# Nanobody candidates against a PIN-family toxin: reading a greasy patch with charged edges

A tyrosine sits one place from the end of this target's chain, and much of the binding site gathers around it. It lies near the chain's very first residue, a methionine, so the two ends of the protein form one largely hydrophobic surface. The target is a putative toxin component of a toxin-antitoxin system, PIN family, from Candidatus Gottesmanbacteria. PIN-domain toxins are typically enzymes that cut RNA. The binder is a nanobody, a single antibody domain. Every structure and every binding outcome described here is computed, and none has been measured in a laboratory.

Target sequence: MKIVFNASVLFSAFRSSKGGSRKLLTLLKKKQLQGMISEVILDETLKHADKIPMDRERLKGEIEKYFPKILPAPEKQHVEGYKNRMLDPGDAHLFATCQEAKATYLVSLDKHHVLSLNGKIKGIIILSPKQLLEIMRKYS

Starting nanobody: QVQLQESGGGLVQPGGSLRLSCAASGSISSLLLVGWYRQPPGKQREWVATIFVNGLIQYADSVKGRFAISRDNAKNTVYLQMNDLKPEDTAVYYCNADRGLSESWGQGTQVTVSS

Structure prediction before any mutation:
Amino acid sequence: MKIVFNASVLFSAFRSSKGGSRKLLTLLKKKQLQGMISEVILDETLKHADKIPMDRERLKGEIEKYFPKILPAPEKQHVEGYKNRMLDPGDAHLFATCQEAKATYLVSLDKHHVLSLNGKIKGIIILSPKQLLEIMRKYS
Amino acid sequence: QVQLQESGGGLVQPGGSLRLSCAASGSISSLLLVGWYRQPPGKQREWVATIFVNGLIQYADSVKGRFAISRDNAKNTVYLQMNDLKPEDTAVYYCNADRGLSESWGQGTQVTVSS
């Protein structure tokens, strides 16, 4: 199972240690199913770090505990190929990252722009953190 | 490693129905998910439907309302009921199972929708 996480999940997970996004990341790490993020996703998360009670370098270190592999930014041509299928063109990099990593799964809290695309993008299944947490609780 | 075998493919007229089966060599209740994919002639493999261990079901929009995925844990089998078949549903259909750290693929079954 190859999973890409968008910045909304990371922001939620590191804003609150008791939230579902943190519980999910902790459970996936315990099962050795750590997801993937790109340099773009990491940078997006760190740019909003002022809303997280943690300095930027410590936050980066915490993120790397859950994501030991940081993927390169996706190729510009692959990003451009997704832009016209997005409700927000700024989300195209997520799908390009999934393509380049051969990740079938994308996890997001963005109901309006990302989760709404589930079933519409070939080869990519989009889940909320709650949906994946409920799946993982049933998986031994 | 789980082994998967698809069956139930064939030739059918537009508007017809087929039921595909995916038989697993081991317990499907221990799998994270089982999914169906298809590869149309000359095209890349595309996702069709998935059933997760907790019973969550997801469909590609192109098949939603026409196809139904189900499982029988006692028979270690996952089904794809395909109704209202269209020429664009013509493909080799593959079963996929995921154990989290590894995945398995079946050999595929041909579905042809033609007059």
């Amino acid at each position: 199972m190859k999973i890409v996480f968008n910045a909304s999940v990371l922001f939620s997970a590191f804003r609150s240690s008791k939230g579902g996004s943190r519980k999910l990341l902790t459970l996936l790490k315990k099962k050795q199913l750590q997801g993937m993020i790109s340099e773009v996703i990491l940078d997006e998360t760190l740019k909003h770090a002022d809303k997280i009670p943690m300095d930027r370098e410590r936050l980066k270190g915490e993120i790397e505990k859950y994501f030991p592999k940081i993927l390169p930014a996706p190729e510009k041509q692959h990003v451009e190929g997704y832009k016209n299928r997005m409700l927000d063109p700024g989300d195209a990099h997520l799908f390009a990252t999934c393509q380049e990593a051969k990740a079938t799964y994308l996890v997001s809290l963005d109901k309006h722009h990302v989760l709404s695309l589930n079933g519409k993008i070939k080869g990519i299944i989009i889940l909320s953190p709650k949906q994946l947490l409920e799946i993982m609780r049933k998986y031994s | 490693q789980v082994q998967l075998q698809e069956s139930g493919g064939g030739l059918v007229q537009p508007g017809g129905s087929l039921r595909l089966s995916c038989a697993a060599s081991g317990s499907i209740s221990s799998l994270l998910l089982v999914g169906w994919y298809r590869q149309p002639p000359g095209k890349q493999r595309e996702w069709v439907a998935t059933i997760f261990v907790n019973g969550l079901i997801q469909y590609a929009d192109s098949v939603k309302g026409r196809f139904a995925i189900s499982r029988d844990n006692a028979k270690n089998t996952v089904y794809l009921q395909m109704n209202d078949l269209k020429p664009e549903d013509t493909a080799v259909y593959y079963c996929n199972a995921d154990r989290g750290l590894s995945e398995s693929w079946g050999q595929g079954t041909q579905v042809t929708v033609s007059s």

Residues are numbered sequentially along each chain, not by an antibody scheme. In the starting pose, the nanobody's Leu32 and Val53 rest against the target's Tyr139, and Phe52 reaches Tyr105, Leu127 and Ile135. Leu56 covers Gln131, while Leu101 meets Gln32 and Leu33 of the target. Around this greasy center are charged partners: the binder's Glu46 forms a salt bridge with Lys122, and its Asp61 forms one with Lys120. The third loop also holds Met1, through Asp98 and the backbone of Gly100.

The first candidate carries one swap, Leu32 to Asp, in the first binding loop. Leu32 lies against the target's Met1 and Tyr139. The swap is predicted to weaken binding sharply, and the parent sequence stays as it was. The model settles on no reliable placement for Asp32, so its new contacts can't be read. A likely reason is that a negative charge is a poor replacement for a hydrophobic side chain between a methionine and a tyrosine.

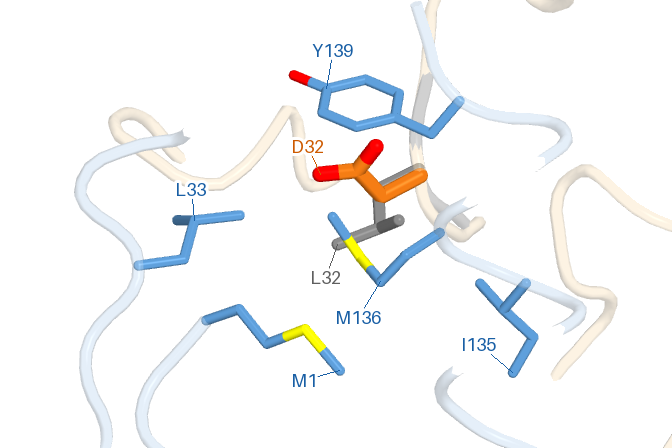
Leu32 to Asp, laid onto the parent's pose, with the target's Met1, Ile135 and Tyr139 nearby; the old side chain is gray, the new one orange and the target blue. In every panel, a dashed line is a polar contact in that particular model; the text counts only contacts that most of the models share.

The next candidate makes two swaps in the second loop: Asn54 to Leu and Tyr59 to Ile. Asn54 touches the target's Glu134, Ile135 and Lys138, while Tyr59 only grazes Gly119. Together they are predicted to impair binding severely, so the parent sequence is kept. Neither new residue has a dependable position in the model. Losing a polar side chain beside Glu134 and Lys138 may contribute, but the pair can't be separated.

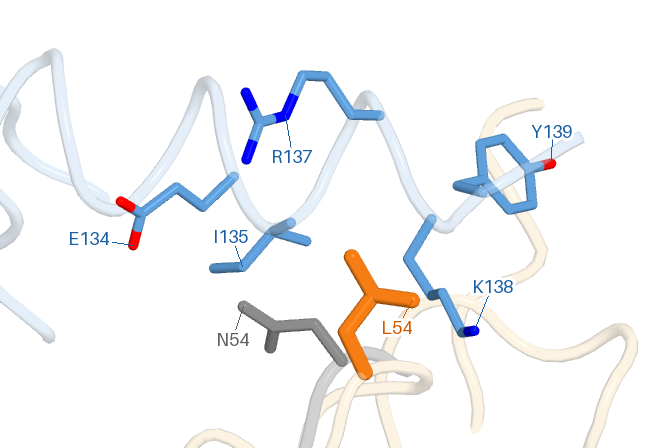
Asn54 to Leu, laid onto the parent's pose, beside the target's Glu134, Ile135 and Lys138.

Attention moves to the third loop, where Leu101 becomes Gln. The leucine sits against the target's Gln32 and Leu33. A large drop in binding is predicted, and the swap is not carried forward. Gln101 does find partners, as its side chain hydrogen-bonds to the backbone of Lys31 and Gln32. Those bonds apparently don't repay the loss of leucine's hydrophobic contact with Leu33.

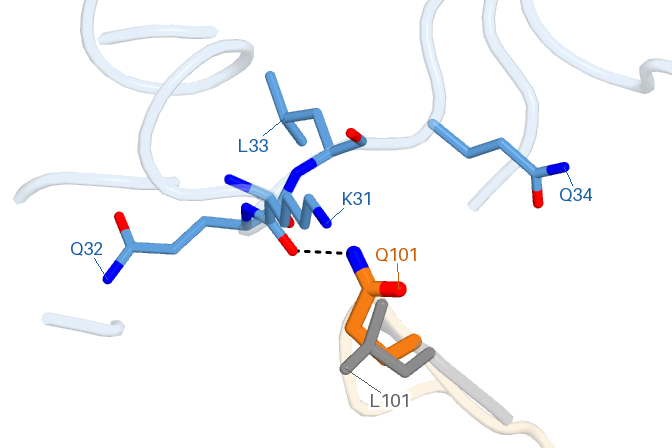
Leu101 to Gln, with the target's Lys31, Gln32 and Leu33.

Another candidate pairs Gln58 to Met, in the second loop, with Arg99 to Lys, in the third. Gln58 hydrogen-bonds to the target's Asn118, and the backbone of Arg99 hydrogen-bonds to Tyr139. This pair is predicted to improve binding plainly, and both swaps enter the parent sequence. Met58 gives up the bond to Asn118 and rests on Leu127 instead, while Lys99 keeps the same backbone bond. Methionine's hydrophobic match with Leu127 is a plausible source of the gain, though the two swaps were never tested apart.

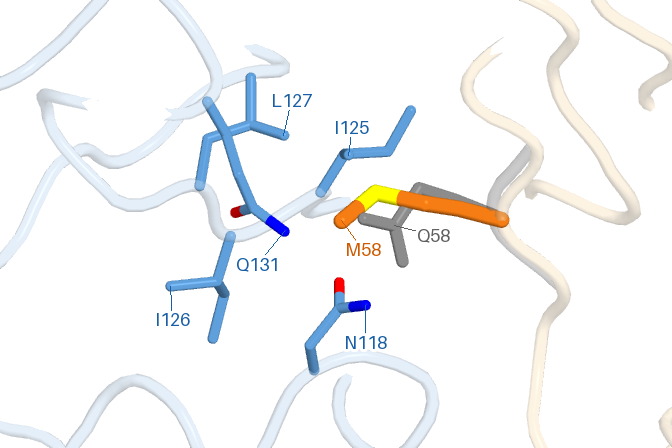
Gln58 to Met, with the target's Asn118, Leu127 and Gln131.

From this new parent, Tyr59 becomes Trp and Leu101 becomes Asn. Tyr59 still makes only slight contact with Gly119, and Leu101 still covers the target's Gln32 and Leu33. The candidate is predicted to bind far more weakly than the parent sequence, which remains unchanged. Neither new side chain is placed reliably. Asparagine is polar and shorter than leucine, so it may serve Leu33 poorly, but the tryptophan could also share the blame.

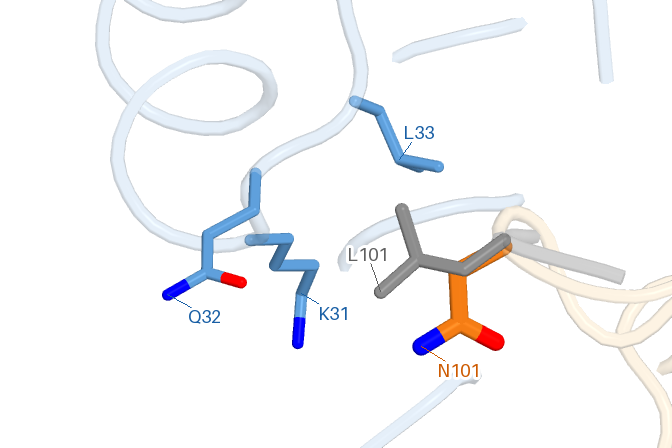
Leu101 to Asn, laid onto the parent's pose, with the target's Lys31, Gln32 and Leu33.

Two second-loop swaps come next: Thr50 to Met and Leu56 to Gln. Thr50 lightly touches the target's Ile125, and Leu56 lies on Gln131. Binding is predicted to weaken greatly, and neither swap is kept. Met50 makes fuller contact with Ile125, and the binder's Trp47 gains Gly119. Against that, Gln56 only skims Gln131, Glu134 and Ile135, and Phe52 loses Leu127. The weaker hold at position 56 may matter, since glutamine is polar where leucine was hydrophobic, but the pair leaves this unresolved.

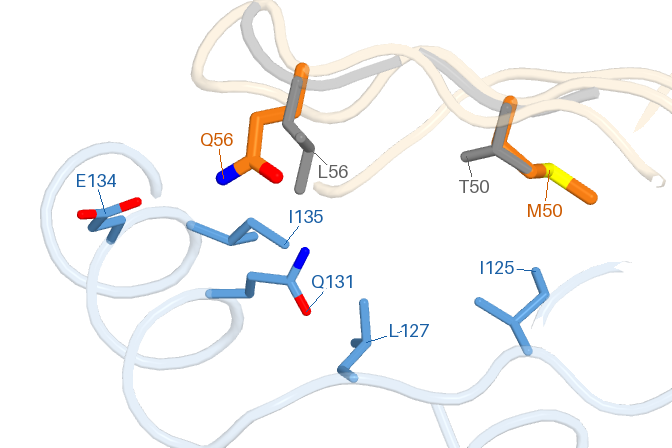
Leu56 to Gln and Thr50 to Met, with the target's Ile125, Gln131 and Ile135.

Position 56 is then changed alone, from Leu to Phe. The parent's leucine is in contact with Gln131. Even so hydrophobic a swap is predicted to impair binding by a wide margin, leaving the parent sequence in place. Phe56 still covers Gln131, and the binder's Met58 even gains Ile125. The contacts therefore don't explain the loss; the larger ring may simply fit less well.

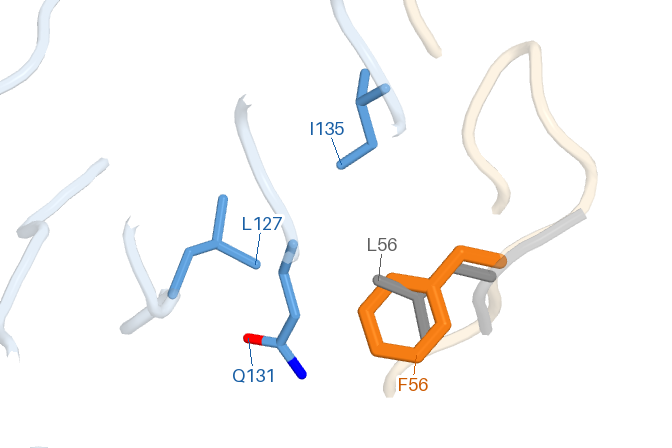
Leu56 to Phe, with the target's Leu127, Gln131 and Ile135.

Leu101 to Gln now returns, this time alongside Met58 and Lys99. As before, the leucine meets the target's Gln32 and Leu33. The prediction is again much weaker binding, and the leucine stays. In this setting Gln101 has only a faint contact with Lys31, and the binder's Phe52 drops its contact with Leu127. The result again suggests that a polar side chain doesn't replace leucine's hydrophobic contact here.

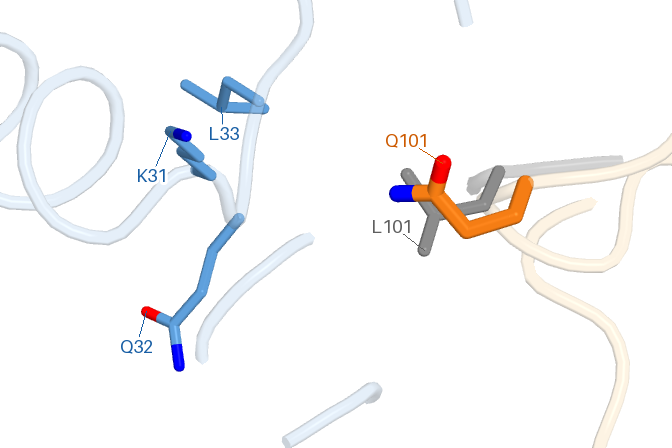
Leu101 to Gln in the updated parent, with the target's Lys31, Gln32 and Leu33.

The following candidate joins Val53 to Pro, in the second loop, with Leu101 to Val. Val53 touches the target's Lys138 and Tyr139; Leu101 touches Gln32 and Leu33. The combination is predicted to impair binding heavily, so the parent sequence carries on. Neither residue can be placed with confidence. Proline's rigidity might disturb the loop, and valine is shorter than leucine, but nothing here tells the two effects apart.

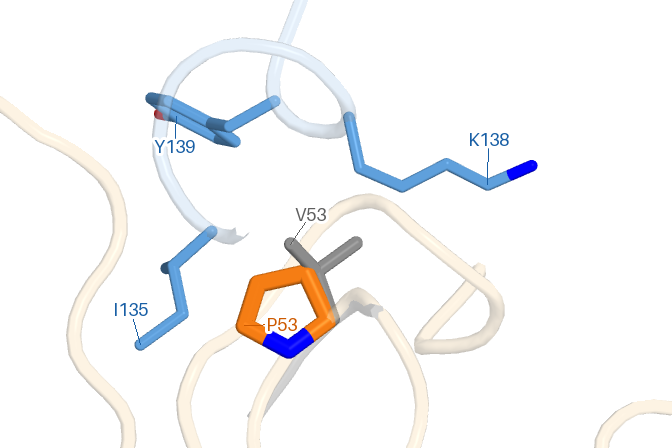
Val53 to Pro, laid onto the parent's pose, with the target's Ile135, Lys138 and Tyr139.

Phe52 to His and Asn54 to Phe are introduced together. Phe52 spans the target's Tyr105, Leu127 and Ile135, while Asn54 lies by Ile135 and Lys138. Much weaker binding is predicted for the double swap, and it is set aside. The model offers no trustworthy contacts for either new residue. One possible reason is that histidine is more polar than phenylalanine, which suits a hydrophobic trio less well, though Phe54 may contribute too.

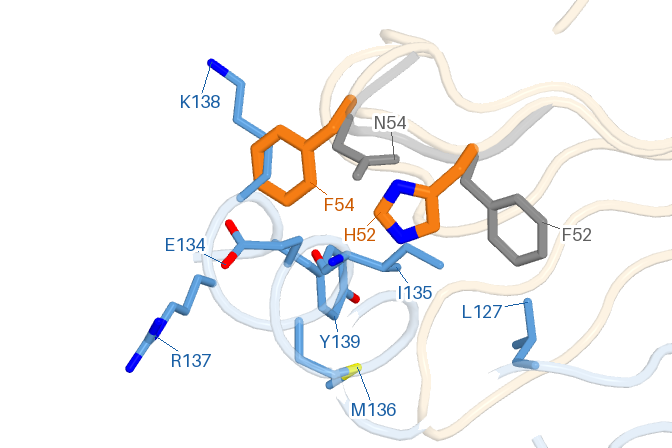
Asn54 to Phe and Phe52 to His, laid onto the parent's pose, with the target's Leu127, Ile135 and Lys138.

Next, Leu56 becomes Glu, with nothing else altered. The leucine's partner is again Gln131. This swap is predicted to weaken binding drastically, and the parent sequence is retained. Glu56 has no settled position. Its negative charge, close to Ile135 and not far from the acidic Glu134, is a likely handicap.

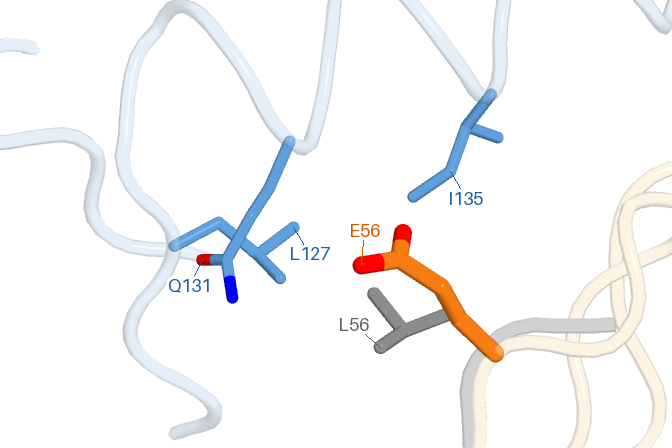
Leu56 to Glu, laid onto the parent's pose, with the target's Leu127, Gln131 and Ile135.

At position 53, Val is replaced by His. The valine sits against Lys138 and Tyr139 of the target. A severe loss of binding is predicted, and valine is kept. His53 holds on to Tyr139 but not Lys138. Nearby, Ser30's backbone gains a hydrogen bond to Tyr139 and Asn54's side chain gains one to the backbone of Glu134, yet Phe52 loses Leu127 and Asn54 loses Lys138. The bulkier histidine may push its neighbors out of good positions.

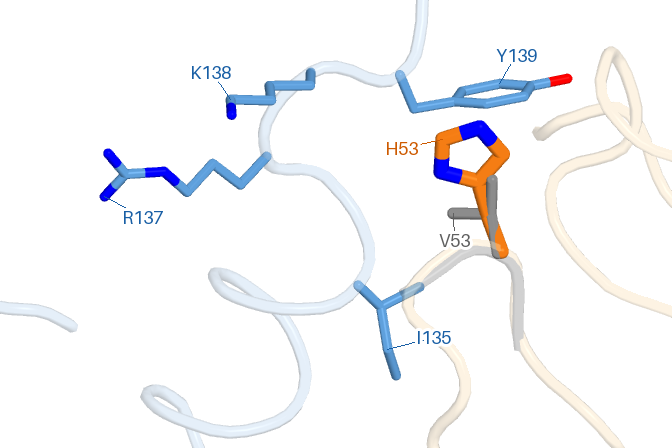
Val53 to His, with the target's Ile135, Lys138 and Tyr139.

Two loops change at once in the next candidate: Val53 to Ser and Asp98 to Val. Val53 has the contacts just described, and Asp98 touches Met1 while its side chain hydrogen-bonds to that residue's backbone. Binding is predicted to stay about the same, and the parent sequence is not replaced. Ser53 keeps Tyr139 and hydrogen-bonds to the backbone of Ile135, while Val98 only brushes Met1. The backbone bond to Tyr139 passes from Lys99 to Gly100, which gives up its own bond to Met1, and Phe52 loses Leu127. Gains and losses may offset each other, but the pair can't show which swap does what.

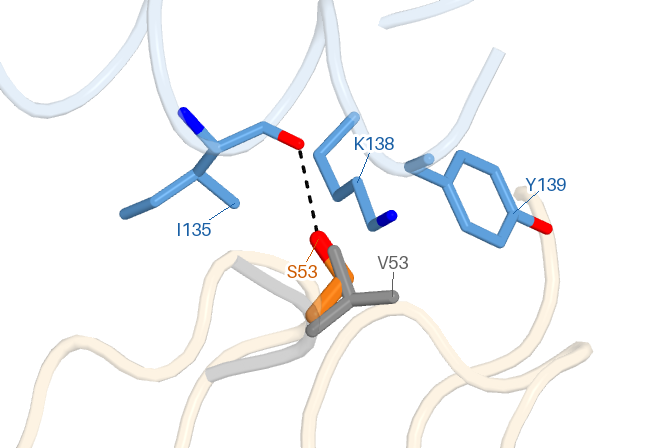
Val53 to Ser, with the target's Ile135, Lys138 and Tyr139.

Leu32 to Gln and Lys99 to Pro form another pair. In the current parent, Leu32 nestles among the target's Met1, Ile135, Met136 and Tyr139, and Lys99 contributes its backbone bond to Tyr139. Together the swaps are predicted to impair binding strongly, and neither is adopted. The binder takes up a different pose, with Gln32 against the target's Glu39 and Pro99 just grazing Asp43 and Arg56. A polar glutamine may not anchor the original hydrophobic site, though proline could also have upset it.

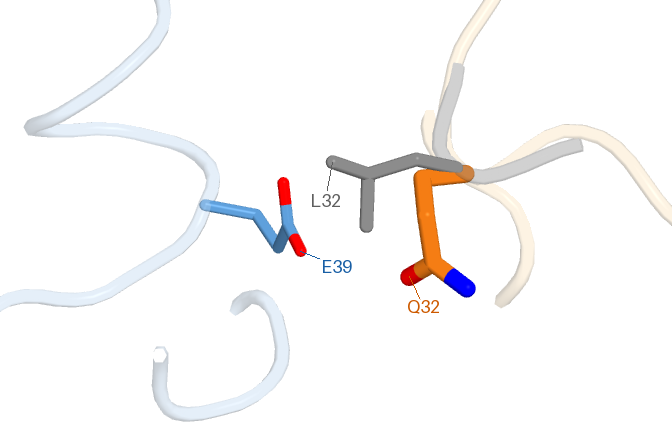
Leu32 to Gln, with the old binder laid onto the new pose and the target's Glu39 drawn.

Now Asp98 changes alone, to Ile. The aspartate lies on Met1 and hydrogen-bonds through its side chain to that residue's backbone. The swap is predicted to strengthen binding plainly, and Ile98 joins the parent sequence. Ile98 still covers Met1, without the side-chain bond. Gly100 takes over the backbone bond to Tyr139 from Lys99 and loses its bond to Met1, while Leu101 loses Leu33. A hydrophobic side chain against methionine probably outweighs those losses.

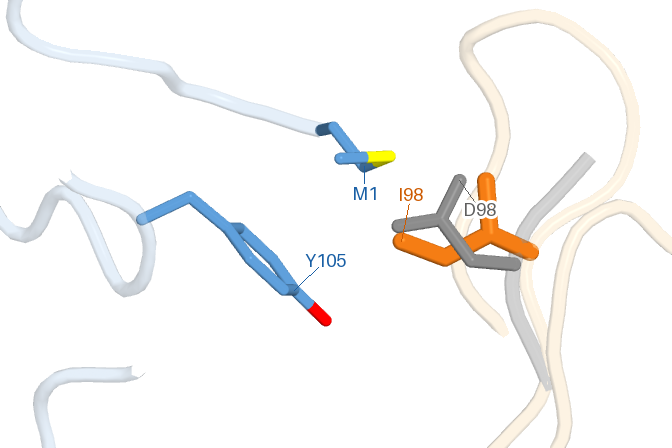
Asp98 to Ile, with the target's Met1 and Tyr105.

That candidate is the best overall. It differs from the starting nanobody by Met58, Ile98 and Lys99, and its binding is predicted to be far stronger.

Final nanobody: QVQLQESGGGLVQPGGSLRLSCAASGSISSLLLVGWYRQPPGKQREWVATIFVNGLIMYADSVKGRFAISRDNAKNTVYLQMNDLKPEDTAVYYCNAIKGLSESWGQGTQVTVSS

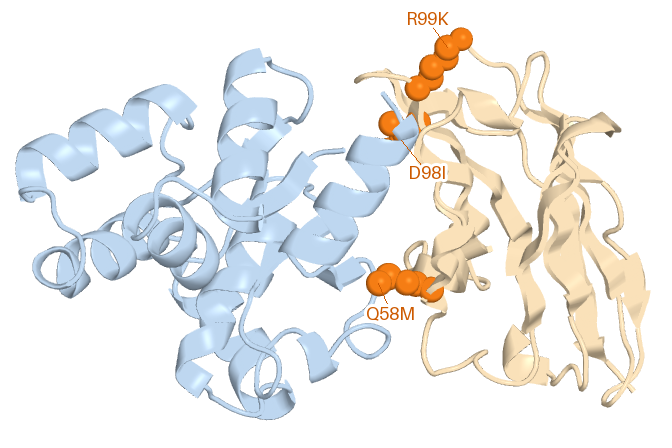
The whole final complex, with the target pale blue, the binder pale orange and the side chains that differ from the start shown as orange spheres.

What does this target want from a binder? The predictions favor a hydrophobic core. Position 32 should stay leucine, facing Met1, Ile135 and Tyr139; aspartate fails there alone, and glutamine fails alongside a second swap. Position 98 favors isoleucine against Met1 over aspartate. Position 56 calls for leucine itself, since phenylalanine and glutamate each fail alone. Leucine is also favored at 101, where glutamine fails twice, even though its contacts thin out in the final design.

Position 53 favors a small side chain: valine works, histidine doesn't, and serine is tolerated at least alongside Val98. Phe52, across Tyr105, Leu127 and Ile135, and Asn54, beside Glu134 and Lys138, look worth keeping, but their replacements were only tested in pairs. Methionine at 58, over Leu127, came with Lys99, so its share of the gain is uncertain. At the rim, acidic Glu46 and Asp61 match Lys122 and Lys120; they were never varied, so keeping them is a sensible default, not a tested rule. Above all, avoid putting charge or extra polarity into the hydrophobic center, and don't assume that a new hydrogen bond will pay for a lost hydrophobic contact.